# Mutations in a minibinder against a DUF721 domain-containing protein

The target was a DUF721 domain-containing protein from a Flavobacteriales bacterium.

Target sequence: MKRDKNDMTLGEAIEYYLRSTKMYSRYQEQEVISNWNSVMGEAIARHTKDIQVRNSVLYVKLDSAVLRKELEMGREKVVRNLNSSVGFQVINTIKFI

Starting binder sequence: MSEEEEFLREFFEAIKAMDKKATKEEALEFLAGAGMKAFLELLEKREESGKKPLFSKEEIKETFAEAAKKLEEEIKKENS

Here is the predicted structure of the unmutated complex.
Amino acid sequence: MKRDKNDMTLGEAIEYYLRSTKMYSRYQEQEVISNWNSVMGEAIARHTKDIQVRNSVLYVKLDSAVLRKELEMGREKVVRNLNSSVGFQVINTIKFI
Amino acid sequence: MSEEEEFLREFFEAIKAMDKKATKEEALEFLAGAGMKAFLELLEKREESGKKPLFSKEEIKETFAEAAKKLEEEIKKENS
């Protein structure tokens, strides 16, 4: 860690630790929401009626019961993909409504 | 993107453009002092131009302290 961590710049370190704070989480949650369409694709976006984050949980309202069931089976991968799109672990799980 | 998010991105782009490499100890020193001061000065200049406040000073001080504490704890863990 020490030798490889000398590749980190001052700005990268500062950004990383500031992004781990509660204040910054509000803005990261908005980024997750704005990335939903691109991460999940047009077909899923078309069926998405509402999306919001509360307490690190992403709540997604879908107008298709079949799609909801399918996405619930892959919930953990969706969480991973969304967090990766922001570059930080922002949400812990998703609840489909 | 919100005005707050845009301000944060611009701040970090400026910081990243100014530095090459740093130790965690150097980053801690910056978070605990000069970095917070620079952030607050930029906010004050923005408010002087007539724009709405984006963050309270108390919120920013708490945020930088929170970040510094996390980094300090990581440094101690590595040195144990």
């Amino acid at each position: 860690m020490k030798r490889d961590k000398n590749d980190m710049t001052l700005g990268e370190a500062i950004e990383y630790y500031l992004r781990s704070t509660k204040m910054y989480s509000r803005y990261q949650e908005q980024e997750v929401i704005s990335n939903w369409n691109s991460v999940m694709g047009e077909a899923i976006a078309r069926h998405t009626k509402d999306i919001q984050v509360r307490n690190s949980v992403l709540y997604v309202k879908l107008d298709s019961a079949v799609l909801r069931k399918e996405l619930e089976m892959g919930r953990e991968k969706v969480v991973r993909n969304l967090n990766s799109s922001v570059g930080f672990q922002v949400i812990n799980t998703i609840k489909f409504i | 993107m919100s005005e707050e998010e845009e301000f944060l991105r611009e701040f970090f782009e400026a910081i990243k453009a100014m530095d090459k490499k740093a130790t965690k100890e150097e980053a801690l020193e910056f978070l605990a002092g000069a970095g917070m001061k620079a952030f607050l000065e930029l906010l004050e200049k923005r408010e002087e131009s007539g724009k709405k406040p984006l963050f309270s000073k108390e919120e920013i001080k708490e945020t930088f302290a929170e970040a510094a504490k996390k980094l300090e704890e990581e440094i101690k863990k590595e040195n144990s």

All structures and effects on binding were predicted by computation, not measured.

1. With F64R, predicted binding was greatly impaired relative to the starting design, which remained the current lead. F64, on binder helix 4, had rested against target L18, whereas the arginine variant could not be placed reliably on the target. A charged group was probably ill suited to this hydrophobic contact.

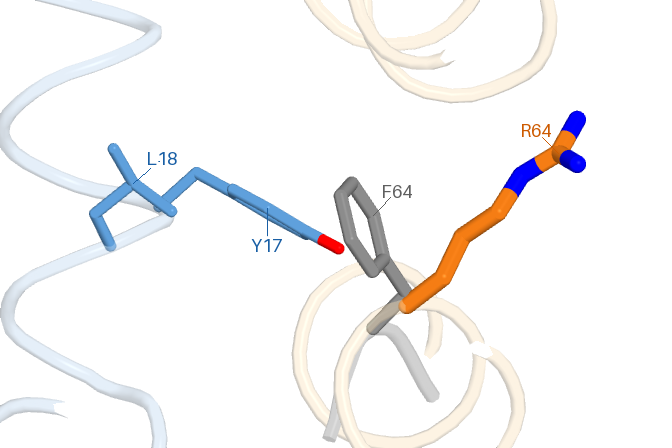
F64R beside target Y17 and L18, with the old side chain in gray, the new one in orange and target residues in blue. Here and below, any dashes link polar atoms that lie close in one sampled model; the discussion ignores those that don't recur across predictions.

2. The T63Y variant's affinity was estimated to be lower than that of the current lead. The threonine on helix 4 had fitted against target T21 and M23. No dependable binding mode emerged with tyrosine, whose ring may have been too large for the space.

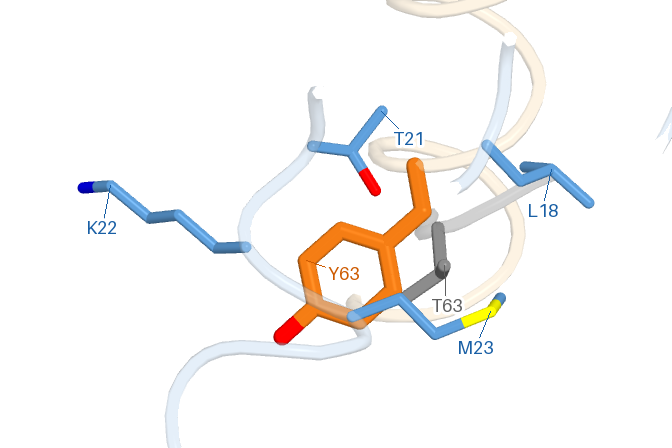
T63Y with target L18, T21, K22 and M23.

3. After L31V, the binder was predicted to hold the target far more loosely than the current lead did. The leucine had reached from helix 2 to target I14 and L18. Valine left the binder's placement uncertain; although hydrophobic, it is shorter and branches closer to the backbone, and probably could not fill the same space.

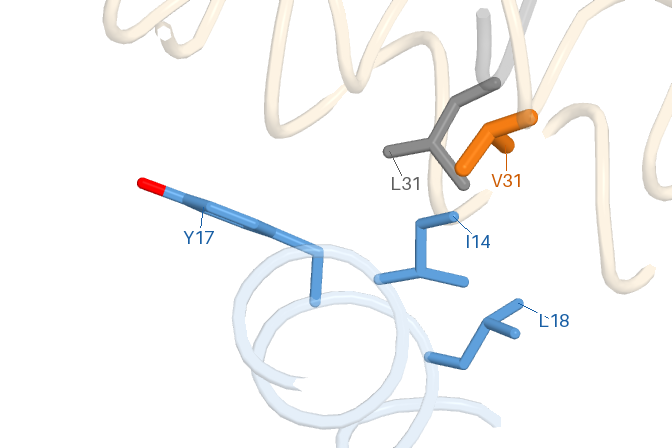
L31V with target I14, Y17 and L18.

4. When the binder carried K70G, its computed affinity fell. The lysine on helix 4 had lain against target S20 and hydrogen-bonded to its backbone, and the variant gave no well-defined complex. Glycine offers no side chain for these contacts and may also have destabilized the helix.

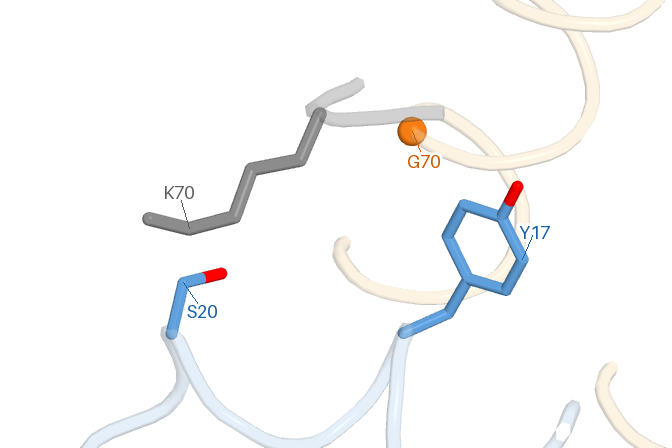
K70G with target Y17 and S20.

5. Introducing E5L improved predicted binding, and this design became the current lead. The glutamate on helix 1 had touched target Y27 but sat near the like charge of target E31. Leucine contacted target Y27, Q30 and E31, with a backbone hydrogen bond to Q30, so relieved repulsion and broader packing probably both helped. Nearby, binder S2 gained a hydrogen bond to target Q30 and binder E4 a salt bridge to target R26, although binder K16 lost its bridge to target E15.

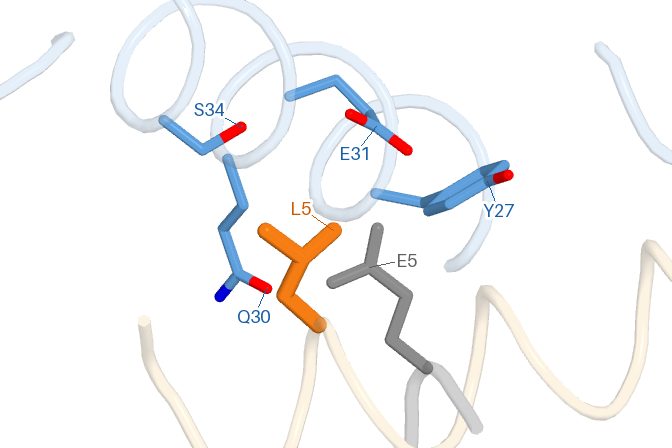
E5L with target Y27, Q30, E31 and S34.

6. The affinity of the R9H design was estimated to lie far below the current lead's. The arginine on helix 1 had touched target Y27, formed a salt bridge with target E31 and hydrogen-bonded to target S34. Histidine, shorter and mostly uncharged, probably could not replace these interactions, and no reliable complex was obtained.

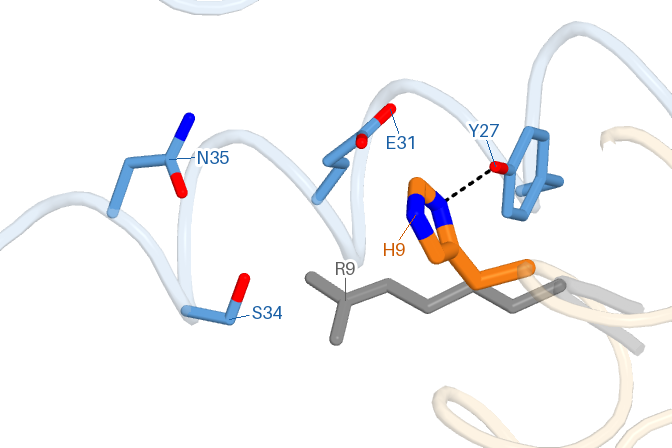
R9H with target Y27, E31, S34 and N35.

7. After E4S, the modelled grip on the target was looser than the current lead's. The glutamate on helix 1 had paired with target R26 and hydrogen-bonded to target Q30, whereas serine made no lasting contact. Binder S2 also lost its bond to target Q30. Both reach and negative charge appeared useful here.

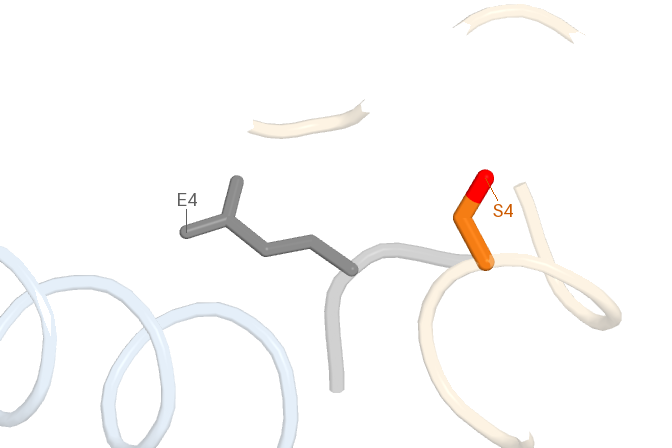
E4S, with the old binder superimposed on the new pose and no target residue near enough to draw.

8. With L31Y in the binder, expected affinity dropped sharply. In the current lead, this leucine lay against target Y17 and L18; with tyrosine, the binding arrangement was unresolved. Together with the valine result, this suggested a site matched to leucine's size and shape.

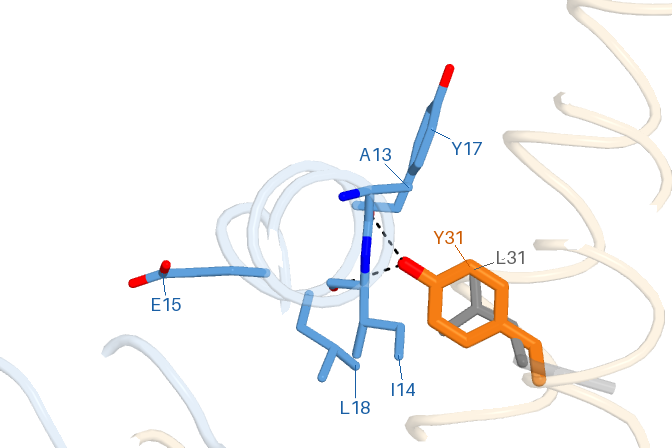
L31Y with target A13, I14, E15, Y17 and L18.

9. Introducing E66Q and K70W together severely impaired predicted binding. Both original helix 4 residues had only grazed the target, binder E66 at target S20 and T21, and binder K70 at target Y17 and S20. The variant could not be positioned with confidence. Such light contacts did not explain so large a loss, and neither mutation could be singled out.

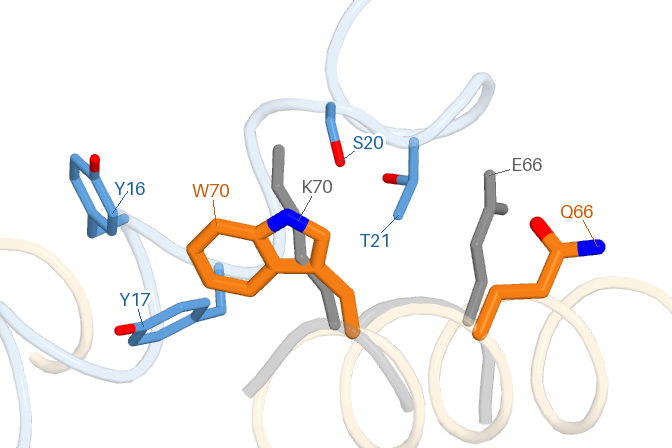
K70W and E66Q, superimposed on the earlier design's pose, with target Y16, Y17, S20 and T21.

10. The design combining R9K and F39Y had a much lower estimated affinity than the current lead. Lysine still touched target Y27 but lacked arginine's bonds to target E31 and S34, suggesting that positive charge alone was insufficient. On helix 3, tyrosine lost the phenylalanine's contact with target M23. The bridge from binder E4 to target R26 also disappeared. Either mutation could have driven the decline.

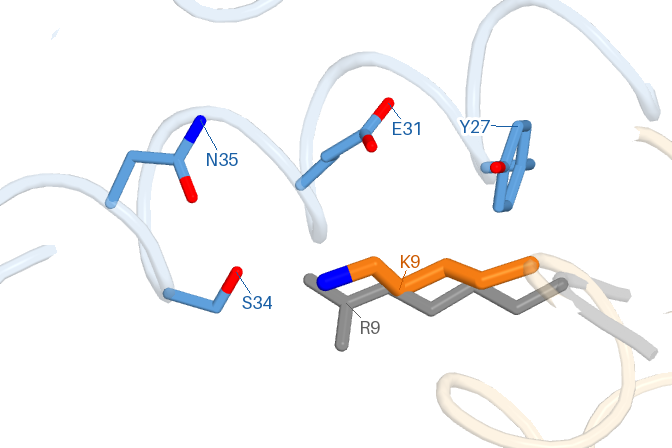
R9K with target Y27, E31, S34 and N35.

11. After L8M, the binder was predicted to hold the target more tightly, and the mutation joined E5L in the current lead. On helix 1, methionine met the same target residues as leucine, M23 and Y27. Its flexible side chain may have fitted them better, but the contacts themselves did not explain the gain.

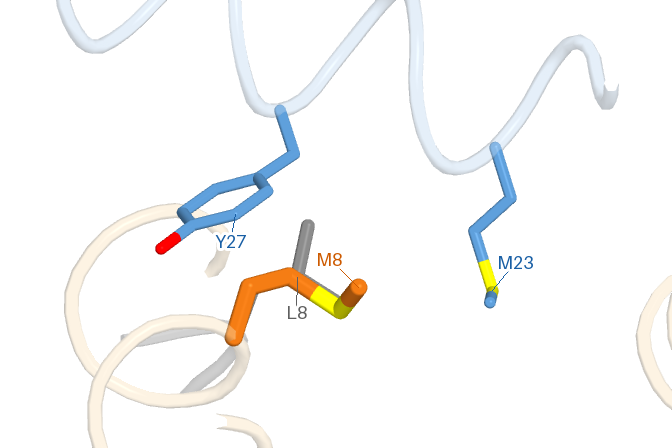
L8M with target M23 and Y27.

12. When the binder carried I15Y and A22M, its computed affinity fell steeply. Binder I15 had nestled against target G11 and I14. Binder A22, in the loop after helix 1, had touched target L10 and shared a backbone hydrogen bond with target M8. The variant had no clear binding mode, perhaps because one or both larger side chains crowded these close contacts.

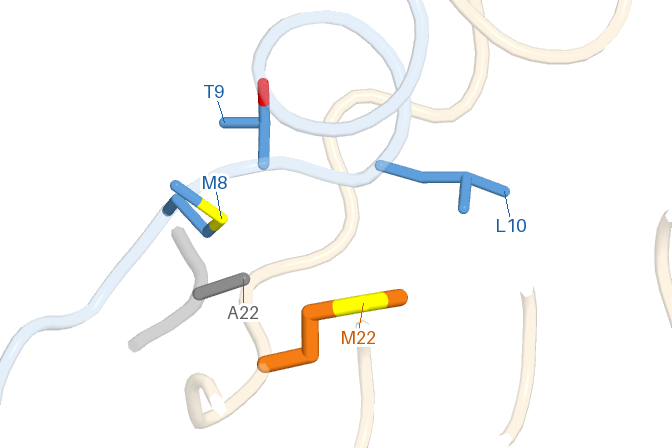
A22M with target M8, T9 and L10.

13. For L71E, the prediction was a large impairment of binding. The leucine on helix 4 had leaned on target Y17, and the glutamate variant yielded no trustworthy placement. A carboxylate was probably a poor substitute for a nonpolar surface beside the aromatic ring.

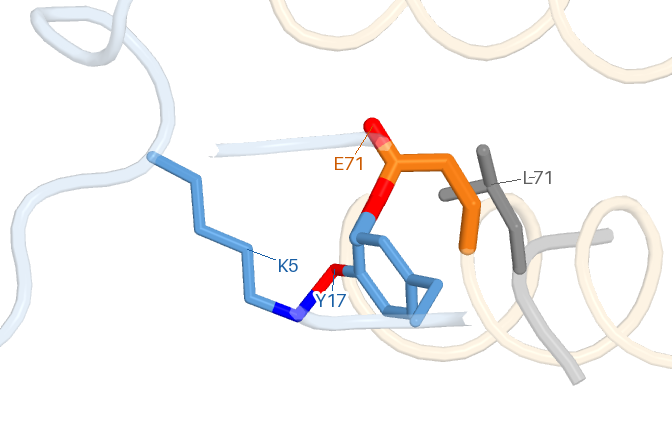
L71E with target K5 and Y17.

14. The variant with S2K and K20N was estimated to bind far more weakly than the current lead. Binder position 2 lost a faint contact with target Q30, while binder N20 retained the backbone hydrogen bond to target L10. Elsewhere, despite some new contacts, binder E4 lost its bridge to target R26 and binder F12 parted from target E15 and L18. These indirect losses may have mattered, but could not be assigned to either mutation.

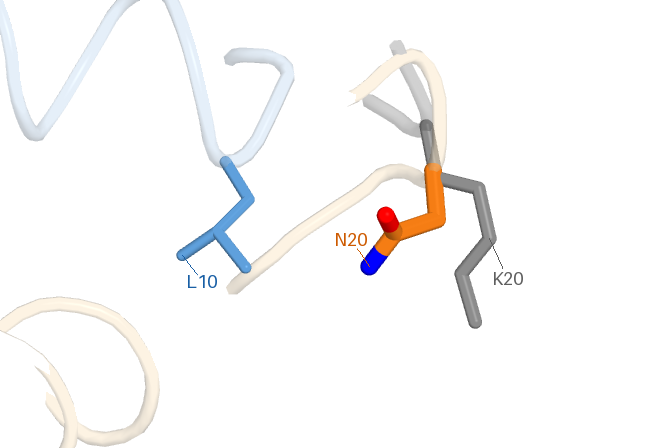
K20N with target L10.

15. After A22L and F64L, the modelled hold on the target was much looser than the current lead's. The alanine had sat against target M8 and L10, and the phenylalanine against target L18; the variant's position was uncertain. Crowding in the loop, reduced packing from helix 4, or both could have been responsible.

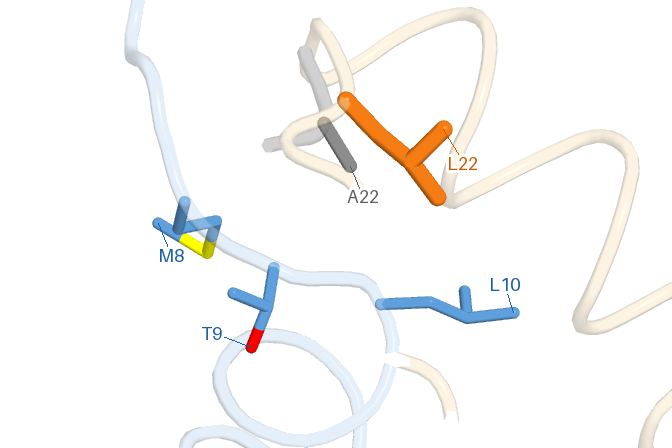
A22L with target M8, T9 and L10.

16. With L5E and M18A in the binder, predicted affinity dropped greatly. Glutamate again placed a negative charge beside target E31, reversing an earlier favorable change. Binder M18 had touched target L10 and shared a backbone hydrogen bond with target G11, and alanine kept neither contact. The binder shifted, and its R9 lost the salt bridge to target E31. Both mutations plausibly contributed.

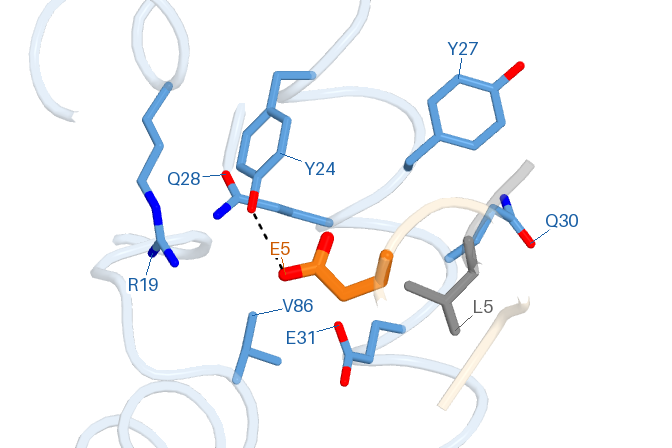
L5E with nearby target residues, including Y24, Y27, Q30 and E31.

17. Introducing K16R and E74R improved predicted binding, and both were carried into the current lead. On helix 1, R16 formed a salt bridge with target E15, where lysine had made no persistent contact. On helix 4, R74 only brushed target Y17, to which glutamate had hydrogen-bonded. Binder E59 also gained contact with target M23, and binder K70 a hydrogen bond to target S20. The new bridge was a plausible contributor, but neither mutation was tested alone.

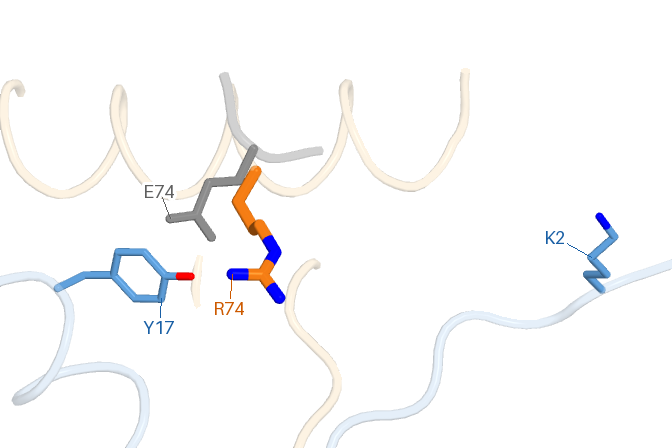
E74R with target K2 and Y17.

18. The K70H variant's affinity was estimated to be close to that of the current lead, which was retained. Histidine exchanged lysine's hydrogen bond and packing at target S20 for contact with target Y17. Unlike glycine, it may have compensated for one interaction with another.

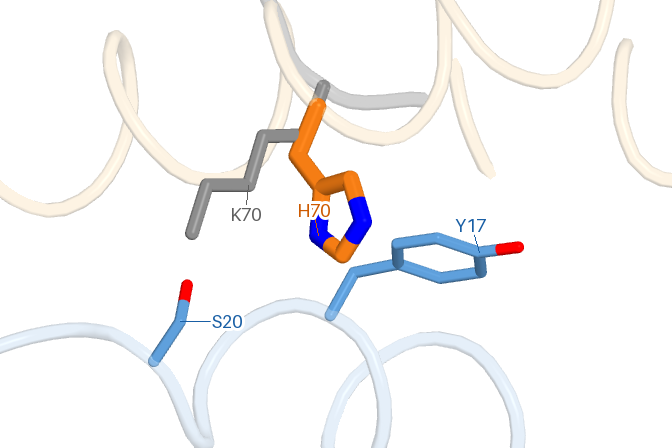
K70H with target Y17 and S20.

The best design carried E5L, L8M, K16R and E74R. It was predicted to bind far better than the starting design, with moderate confidence in its modelled interface.

Final binder sequence: MSEELEFMREFFEAIRAMDKKATKEEALEFLAGAGMKAFLELLEKREESGKKPLFSKEEIKETFAEAAKKLEERIKKENS

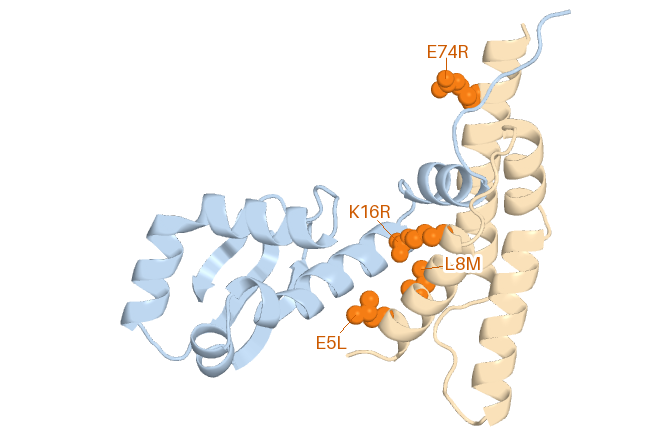
The final complex, with the target in pale blue, the binder in pale orange and side chains that differ from the start as orange spheres.

Overall, the predictions favored closely fitted, largely nonpolar side chains against target I14, Y17, L18, M23 and Y27. On the binder, these were leucine at 5, 31 and 71, methionine at 8, phenylalanine at 64 and compact threonine at 63, with F12 and I15 adding contacts. Around them, the predictions favored complementary charges: binder E4 facing target R26, binder R9 facing target E31 and, less certainly, binder R16 facing target E15. The binder loop spanning positions 18 to 22 added backbone hydrogen bonds to target M8, L10 and G11, while binder position 70 accepted lysine or histidine.

The predictions disfavored an acidic residue at binder position 5, arginine at 64, glutamate at 71, glycine at 70, tyrosine at 63, and both the smaller and the larger replacement at 31. Added bulk at binder positions 15 and 22 also appeared best avoided, although that evidence came only from paired mutations.